# Side-chain swaps in a minibinder against an Ignisphaera DUF126 protein

This site on the DUF126 domain-containing protein from Ignisphaera posed a mixed chemical problem. A binder had to cover aliphatic side chains and tyrosine rings while accommodating small hydroxyl groups and charged arginines, which are costly to take out of water without a partner.

Target sequence: MCCSIKSKTTWLYNYSYTTWKSPTLPSKLSRCKALHNSCIRLENVVILKEGSASGRILKVSTLSFLGDVDRLSGRIISQDAGSYNRVIRDSILIVKRFRGSTVGTYVLYSMCRRGLAPKAILMCKPDPVVISGIILCNMLGVSNIPERVYEEIPDNVRAVLRCSKNVVELCFST

Starting binder, 75 residues: NEEEDRALAEAGAPVSHEGVLKIAQFLREALEHPPSLVDGEEESEILRDMKRLARRVLGSRAFRELIAEVEREMQ

Modelled complex:
Amino acid sequence: MCCSIKSKTTWLYNYSYTTWKSPTLPSKLSRCKALHNSCIRLENVVILKEGSASGRILKVSTLSFLGDVDRLSGRIISQDAGSYNRVIRDSILIVKRFRGSTVGTYVLYSMCRRGLAPKAILMCKPDPVVISGIILCNMLGVSNIPERVYEEIPDNVRAVLRCSKNVVELCFST
Amino acid sequence: NEEEDRALAEAGAPVSHEGVLKIAQFLREALEHPPSLVDGEEESEILRDMKRLARRVLGSRAFRELIAEVEREMQ
Repeated sequence: MCCSIKSKTTWLYNYSYTTWKSPTLPSKLSRCKALHNSCIRLENVVILKEGSASGRILKVSTLSFLGDVDRLSGRIISQDAGSYNRVIRDSILIVKRFRGSTVGTYVLYSMCRRGLAPKAILMCKPDPVVISGIILCNMLGVSNIPERVYEEIPDNVRAVLRCSKNVVELCFST
Repeated sequence: NEEEDRALAEAGAPVSHEGVLKIAQFLREALEHPPSLVDGEEESEILRDMKRLARRVLGSRAFRELIAEVEREMQ
């Protein structure tokens, strides 16, 4: 009994894009037991650029590019996040909320010029400072991810992110 | 840069109408305010490039049309 691609892939949160609010969403999570891979599919999120990327998932609940990141090494230096010393370069960085600083755009842009940026940035709470940096770096970015989806994403696994016009798909490799 | 403008228009919907206006405001402020963290020649070159790109985004037809759409829908 293998999951059909259209009915048994991981399904997710679906809500109107308007003023941001954390809704209670029905979950259509399903996983085909025979395949060892699972995907999360998101609609009604903000997609900054179409494309795909692969990388190791790096989850951080709260992040400040100015305060928590060494921009010259690309490592997280904050000890209060379970992410201390993890490498941002080439990750799929997933953050619940950013702590905004007007210089955060510059820090992110400087990192991408040095080859130290993540492959993509996904966030729950939109942050215009970080989004501006994503745009300037011409990077993959997704915002307005429901916090329940953030909680369900496994950390430190390899994944493939695909962003199309209206749909984000994040598939985890085992 | 017509291809860059089209790519920005096709990148998808912005975070919110307020968020789009804040992005525009931040890009304008980046052009006018040097960050206090800039030191050395490499950091100055990066800042100049960032300002050049911010100016290009703000001036693009795709971004200006997005701003106009947001302003129309908020009014």

Nothing was measured in a lab: the structures and the effect of every swap were computed. Each round was built on the running best, and swaps were carried forward only if they improved on it.

## 1. Val15Phe

Val15Phe lowered predicted affinity. The binder's loop valine had rested against target Val46, Pro126 and Ile131, whereas the variant could not be placed reliably. An aromatic ring suits such nonpolar neighbours in principle, so the difficulty may have been fitting it into this particular design.

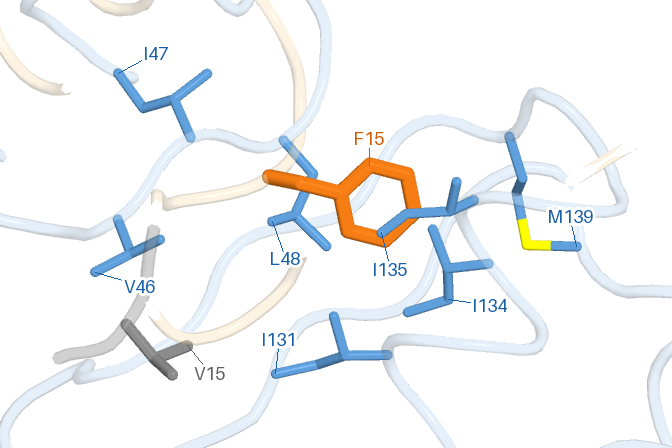
Val15Phe laid onto the earlier pose, with the old side chain gray, the new one orange and target residues, including Val46, Leu48 and Ile131, blue. These views use one predicted model apiece and draw its polar contacts as dashes; the text follows the consensus of the predictions, so the two can differ.

## 2. Ala11Met/Glu42Tyr

With Ala11Met/Glu42Tyr, predicted affinity fell. Binder Ala11 in helix 1 had made no consistent contact, but Glu42 in helix 3 had formed a salt bridge with target Arg114. Losing that charge pair was a plausible cause, though the variant's binding mode was uncertain and neither swap was tested alone.

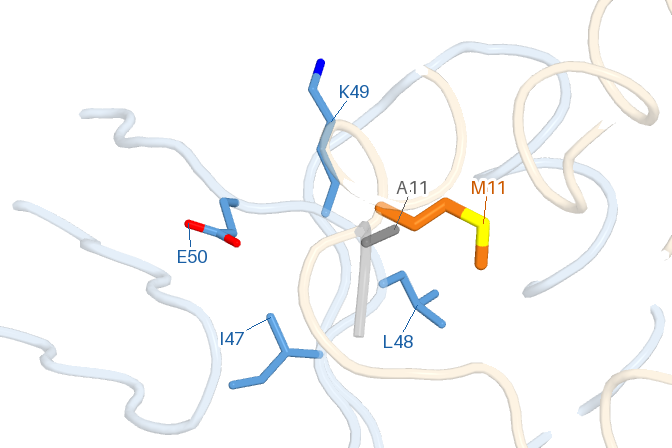
Ala11Met overlaid on the earlier pose, near target Ile47, Leu48, Lys49 and Glu50.

## 3. Glu43Ile

Predicted affinity after Glu43Ile was lower. The binder's glutamate had bridged to target Arg71 and Arg114 and hydrogen-bonded to Tyr106. Isoleucine can do neither, which probably explained why no convincing complex emerged.

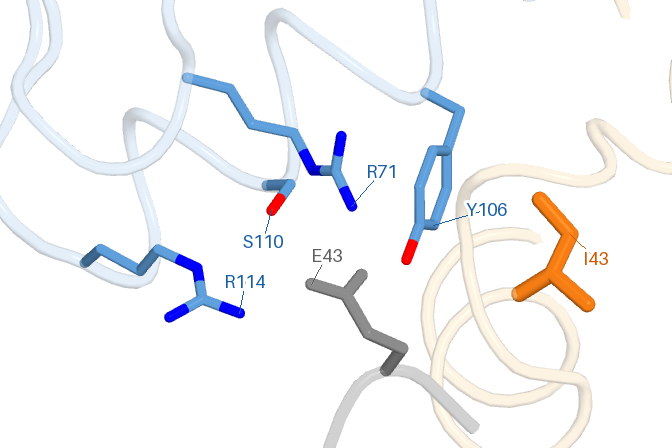
Glu43Ile on the earlier pose, with target Arg71, Tyr106, Ser110 and Arg114.

## 4. Phe26Thr

Phe26Thr raised predicted affinity sharply and gave a new running best. In helix 2, the phenylalanine had lain against target Thr102, Thr105 and Val129. The binder shifted, and threonine met Thr105, Val129 and Ser132. A small side chain with both a methyl and a hydroxyl likely let the helix settle better on this partly polar patch.

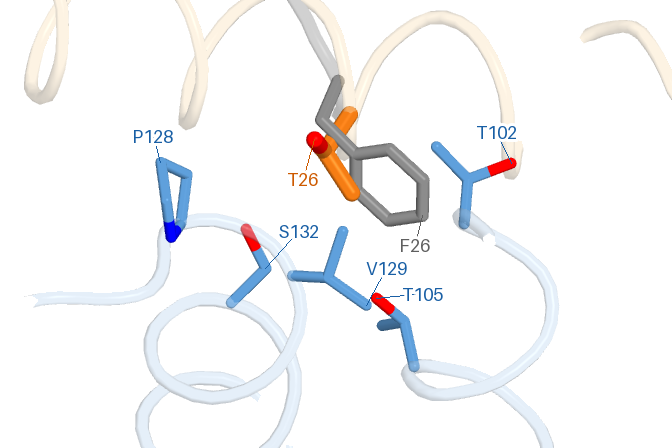
Phe26Thr among target Thr102, Thr105, Pro128, Val129 and Ser132.

## 5. Gly12Asp/Thr26Leu

Gly12Asp/Thr26Leu brought a large fall in predicted affinity. Binder position 12 had no regular partner before or after. In an altered pose, Leu26 touched target Thr102, Pro128 and Val129 but gave up Thr105 and Ser132. Renewed bulk at 26 was the natural suspect, although the aspartate could have contributed.

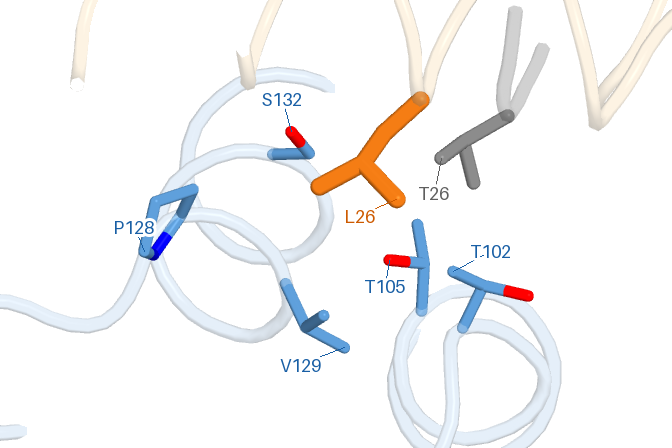
Thr26Leu beside target Thr102, Thr105, Pro128, Val129 and Ser132.

## 6. Asp5Lys/Ile23Lys

After Asp5Lys/Ile23Lys, predicted affinity dropped steeply. Binder Asp5 had not engaged the target, while Ile23 had covered target Pro128 and Ile131. The variant had no dependable pose, perhaps because Lys23 would have buried a charge against nonpolar side chains.

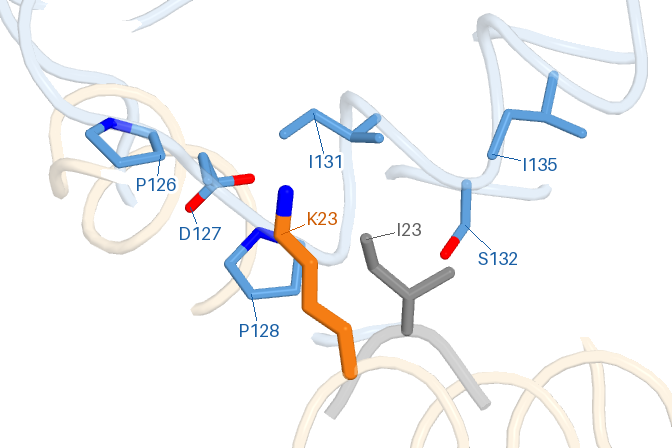
Ile23Lys superimposed on the earlier pose, near target Pro128, Ile131 and Ser132.

## 7. Asn1Gln/Leu27Phe

Asn1Gln/Leu27Phe sent predicted affinity far down. The binder's first residue had made no lasting contact, whereas Leu27 had fitted against target Ser132 and Leu136. A rigid ring may have been too large there, but the modelled complex was too uncertain to confirm it.

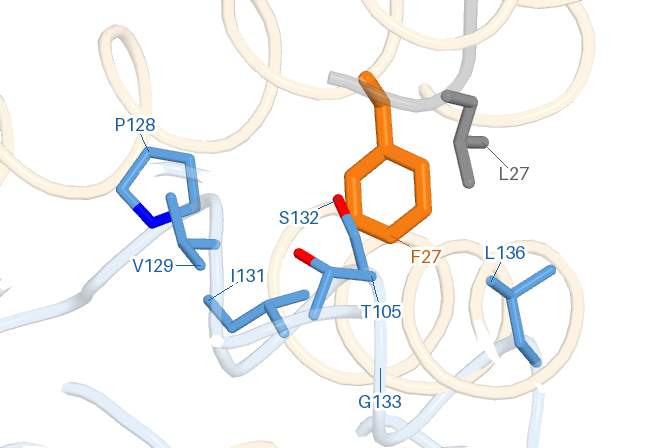
Leu27Phe placed on the earlier pose, with target Thr105, Ser132 and Leu136.

## 8. Pro35Ile/Glu42Asp

The pair Pro35Ile/Glu42Asp reduced predicted affinity. The binder's loop proline had leaned on target Val103 and Tyr106, and isoleucine held neither. The shorter Asp42 only grazed target Arg114, where glutamate had made a salt bridge. Either loss could have mattered, and the repositioned binder's new hydrogen bond, from the Gly12 backbone to target Asn144, evidently did not compensate.

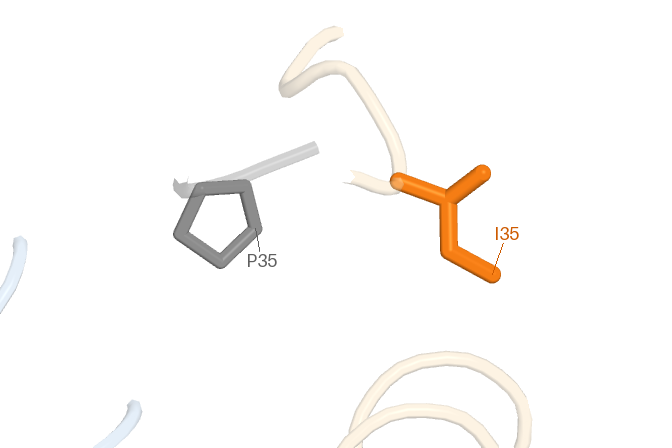
Pro35Ile with the old binder laid onto the new pose and no target residue near enough to draw.

## 9. Asp49Glu/Ala62Ser

Asp49Glu/Ala62Ser left predicted affinity about level and was not kept. Despite a change in pose, binder Glu49 preserved the packing and salt bridge with target Arg113, and it also reached Tyr109. Position 62 in helix 4 stayed out of the interface. Either acid seemed acceptable at 49.

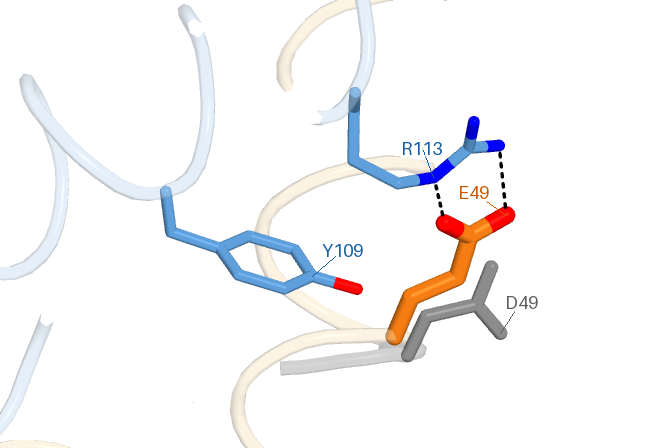
Asp49Glu next to target Tyr109 and Arg113.

## 10. Pro14Arg/Leu66Thr

With Pro14Arg/Leu66Thr, predicted affinity rose, and both swaps entered the running best. As the binder moved, position 14 traded faint contacts with target Val46 and Asn144 for faint ones with Ile47 and Lys165. Binder position 66 had no stable partner either way. The contacts did not explain the gain.

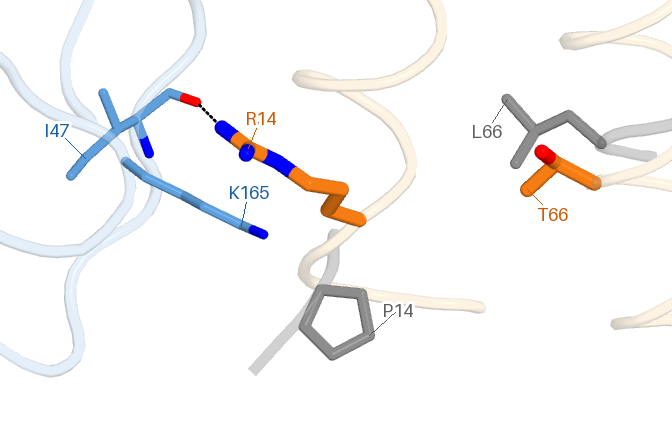
Pro14Arg/Leu66Thr with target Ile47 and Lys165, the old binder overlaid on the new pose.

## 11. Leu27Glu

Leu27Glu cut predicted affinity severely. The binder's leucine had sat against target Ser132 and Leu136, and glutamate yielded no trustworthy pose. Burying a carboxylate there was probably costly. Together with round 7, this suggested a position sensitive to both polarity and shape.

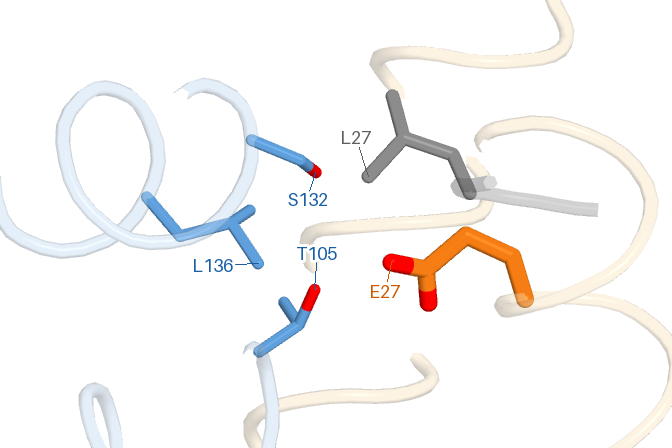
Leu27Glu near target Thr105, Ser132 and Leu136.

## 12. Thr26Asp

Following Thr26Asp, predicted affinity fell a long way. Threonine had contacted target Val129 and Ser132, but aspartate retained only Val129, and binder Leu37 also lost target Tyr106. Small size alone was apparently insufficient: this patch seemed to prefer a residue that was also uncharged.

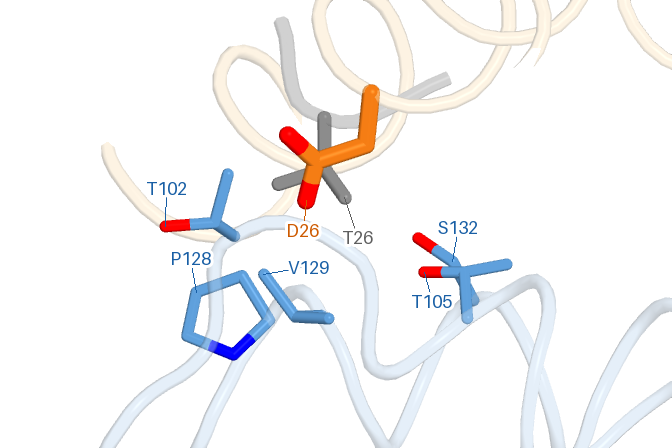
Thr26Asp among target Thr102, Thr105, Pro128, Val129 and Ser132.

## 13. Arg14Gln/Leu53Glu

Arg14Gln/Leu53Glu produced a fall in predicted affinity. In a shifted pose, binder Gln14 met target Val46, and binder Val15 gained target Pro126. However, Leu53 in helix 3 had lain on target Tyr109, and glutamate merely brushed that ring and Leu136. The lost nonpolar cover may have outweighed the additions.

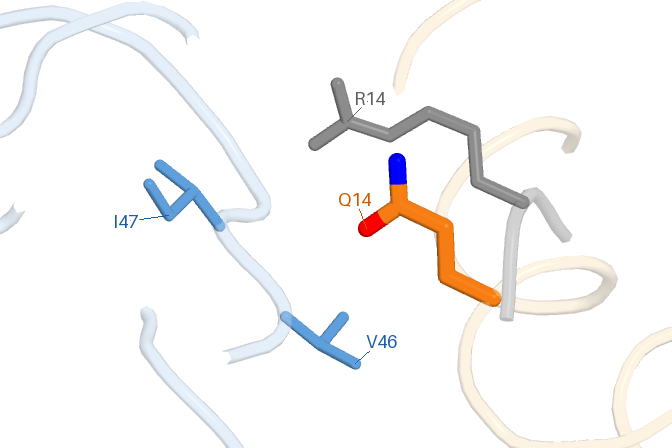
Arg14Gln by target Val46 and Ile47, with the old binder fitted onto the new pose.

## 14. Gly12Arg/Asp49Asn

For Gly12Arg/Asp49Asn, predicted affinity was far lower. Binder Gly12 had lacked a consistent contact, while Asp49 had paired with target Arg113. Asparagine cannot form that salt bridge, and Arg12 added bulk and positive charge. With no reliable placement for the variant, either swap could have been responsible.

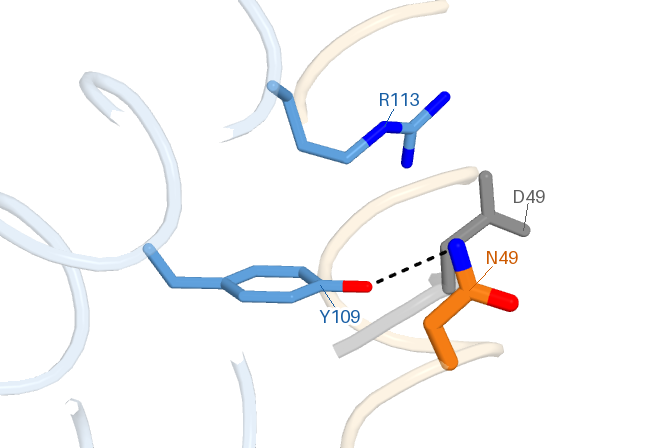
Asp49Asn alongside target Tyr109 and Arg113.

## 15. His33Leu

His33Leu lifted predicted affinity and was carried forward. The loop histidine had made no regular contact, and leucine only skimmed target Thr102, Val103 and Tyr106. The benefit may have come indirectly, as the binder resettled: its Glu29 gained a hydrogen bond to target Thr102 and its Ile46 reached target Tyr106, while its Pro35 left target Val103 and Tyr106.

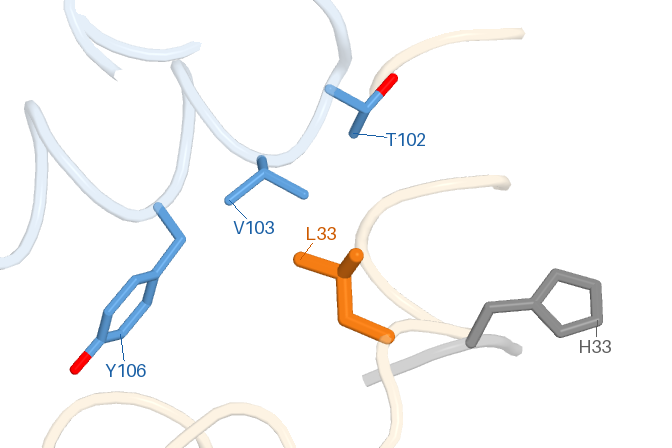
His33Leu with target Thr102, Val103 and Tyr106, the old binder laid onto the new pose.

## 16. Ala11Trp/Arg14Tyr

Under Ala11Trp/Arg14Tyr, predicted affinity was essentially unchanged, so the running best stood. Neither binder position had held a steady contact just beforehand. In the new pose, Trp11 lay against target Leu48 and Ile135, and Tyr14 against target Ile47 and Lys165. Touching more surface did not by itself make a better design.

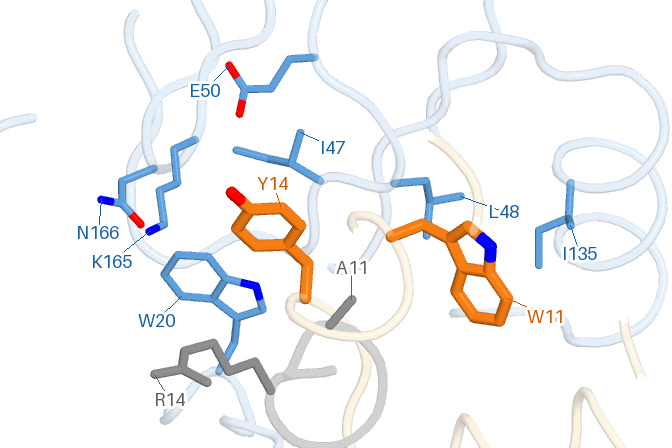
Ala11Trp/Arg14Tyr near target Ile47, Leu48, Ile135 and Lys165, with the old binder superimposed on the new pose.

## 17. Val38Lys/Met50Phe

Val38Lys/Met50Phe caused a steep fall in predicted affinity. Binder Lys38 lost valine's contact with target Tyr106. Phe50 kept target Thr105, Tyr106 and Tyr109 but missed Leu136, which the flexible methionine had reached.

The binder moved and made other contacts, including a salt bridge from its Asp39 to target Arg71, but its Ile23, Thr26 and Leu27 lost target Ile131, Ser132 and Leu136, respectively. The ring may have pried helix 2 away, though the swaps were not separated.

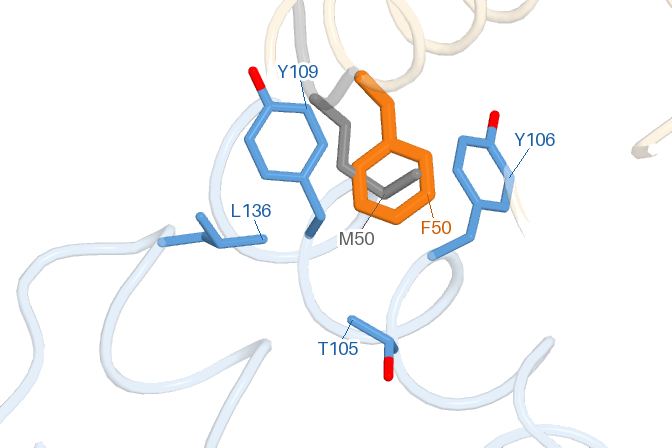
Met50Phe among target Thr105, Tyr106, Tyr109 and Leu136.

## 18. Gly12Leu/Val15Phe

With Gly12Leu/Val15Phe, predicted affinity rose, and both swaps were kept. Binder Leu12 reached target Ile135, where glycine had offered no side chain. Val15 had by now only grazed target Val46, whereas Phe15 nestled among target Val46, Leu48, Pro126, Ile131 and Ser143.

The same phenylalanine had lowered predicted affinity in round 1. The intervening changes in pose may have made room for it, or Leu12 may have supported it or supplied the gain itself.

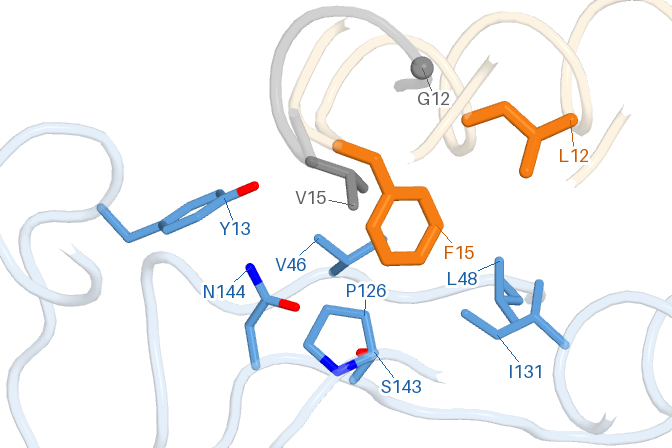
Gly12Leu/Val15Phe with target Val46, Leu48, Pro126, Ile131 and Ser143.

## The final design and what the target favored

The round 18 design was the best overall, with a confidently modelled interface and predicted affinity far above the start. It carried Gly12Leu/Pro14Arg/Val15Phe/Phe26Thr/His33Leu/Leu66Thr.

Final sequence: NEEEDRALAEALARFSHEGVLKIAQTLREALELPPSLVDGEEESEILRDMKRLARRVLGSRAFRETIAEVEREMQ

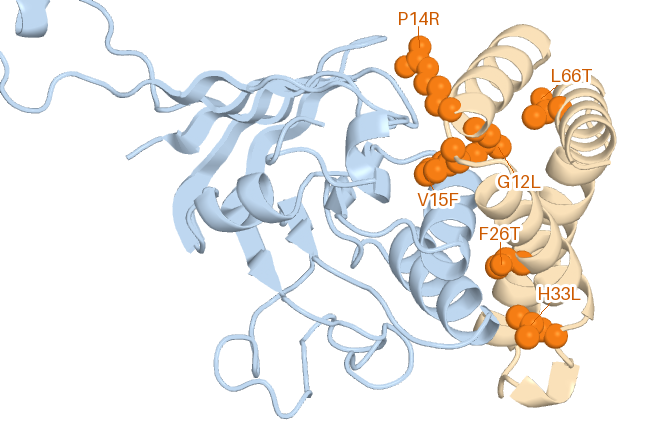
The whole final complex, with the target pale blue, the binder pale orange and side chains that differ from the start as orange spheres.

The predictions favored a closely fitted helix 2, with aliphatic Ile23 and Leu27 and a small, neutral Thr26 against the target stretch from Pro128 to Leu136. Threonine gave the clearest gain from a single swap, and every variant that added charge or bulk to this trio fared much worse.

Along helix 3 and the loop before it, the favored designs covered target Tyr106 and Tyr109 with nonpolar Leu37, Val38, Ile46, Leu47, Met50 and Leu53. They matched target Arg71 and Arg114 with glutamates at binder positions 42 and 43, and target Arg113 with either acid at 49. Leucine was preferred to histidine at binder position 33, apparently for its effect on the pose.

Around helix 1, the predictions favored Leu12 and Phe15 together on the target's hydrophobic surface from Val46 and Leu48 across to Ile135, at least with the other swaps in place. Binder Arg14 ended up hydrogen-bonded to target Asn166 and the Lys165 backbone, though its contribution was never isolated. Overall, the predictions argued against crowding helix 2, putting charges into nonpolar contacts, and removing or shortening the acids that faced the target's arginines.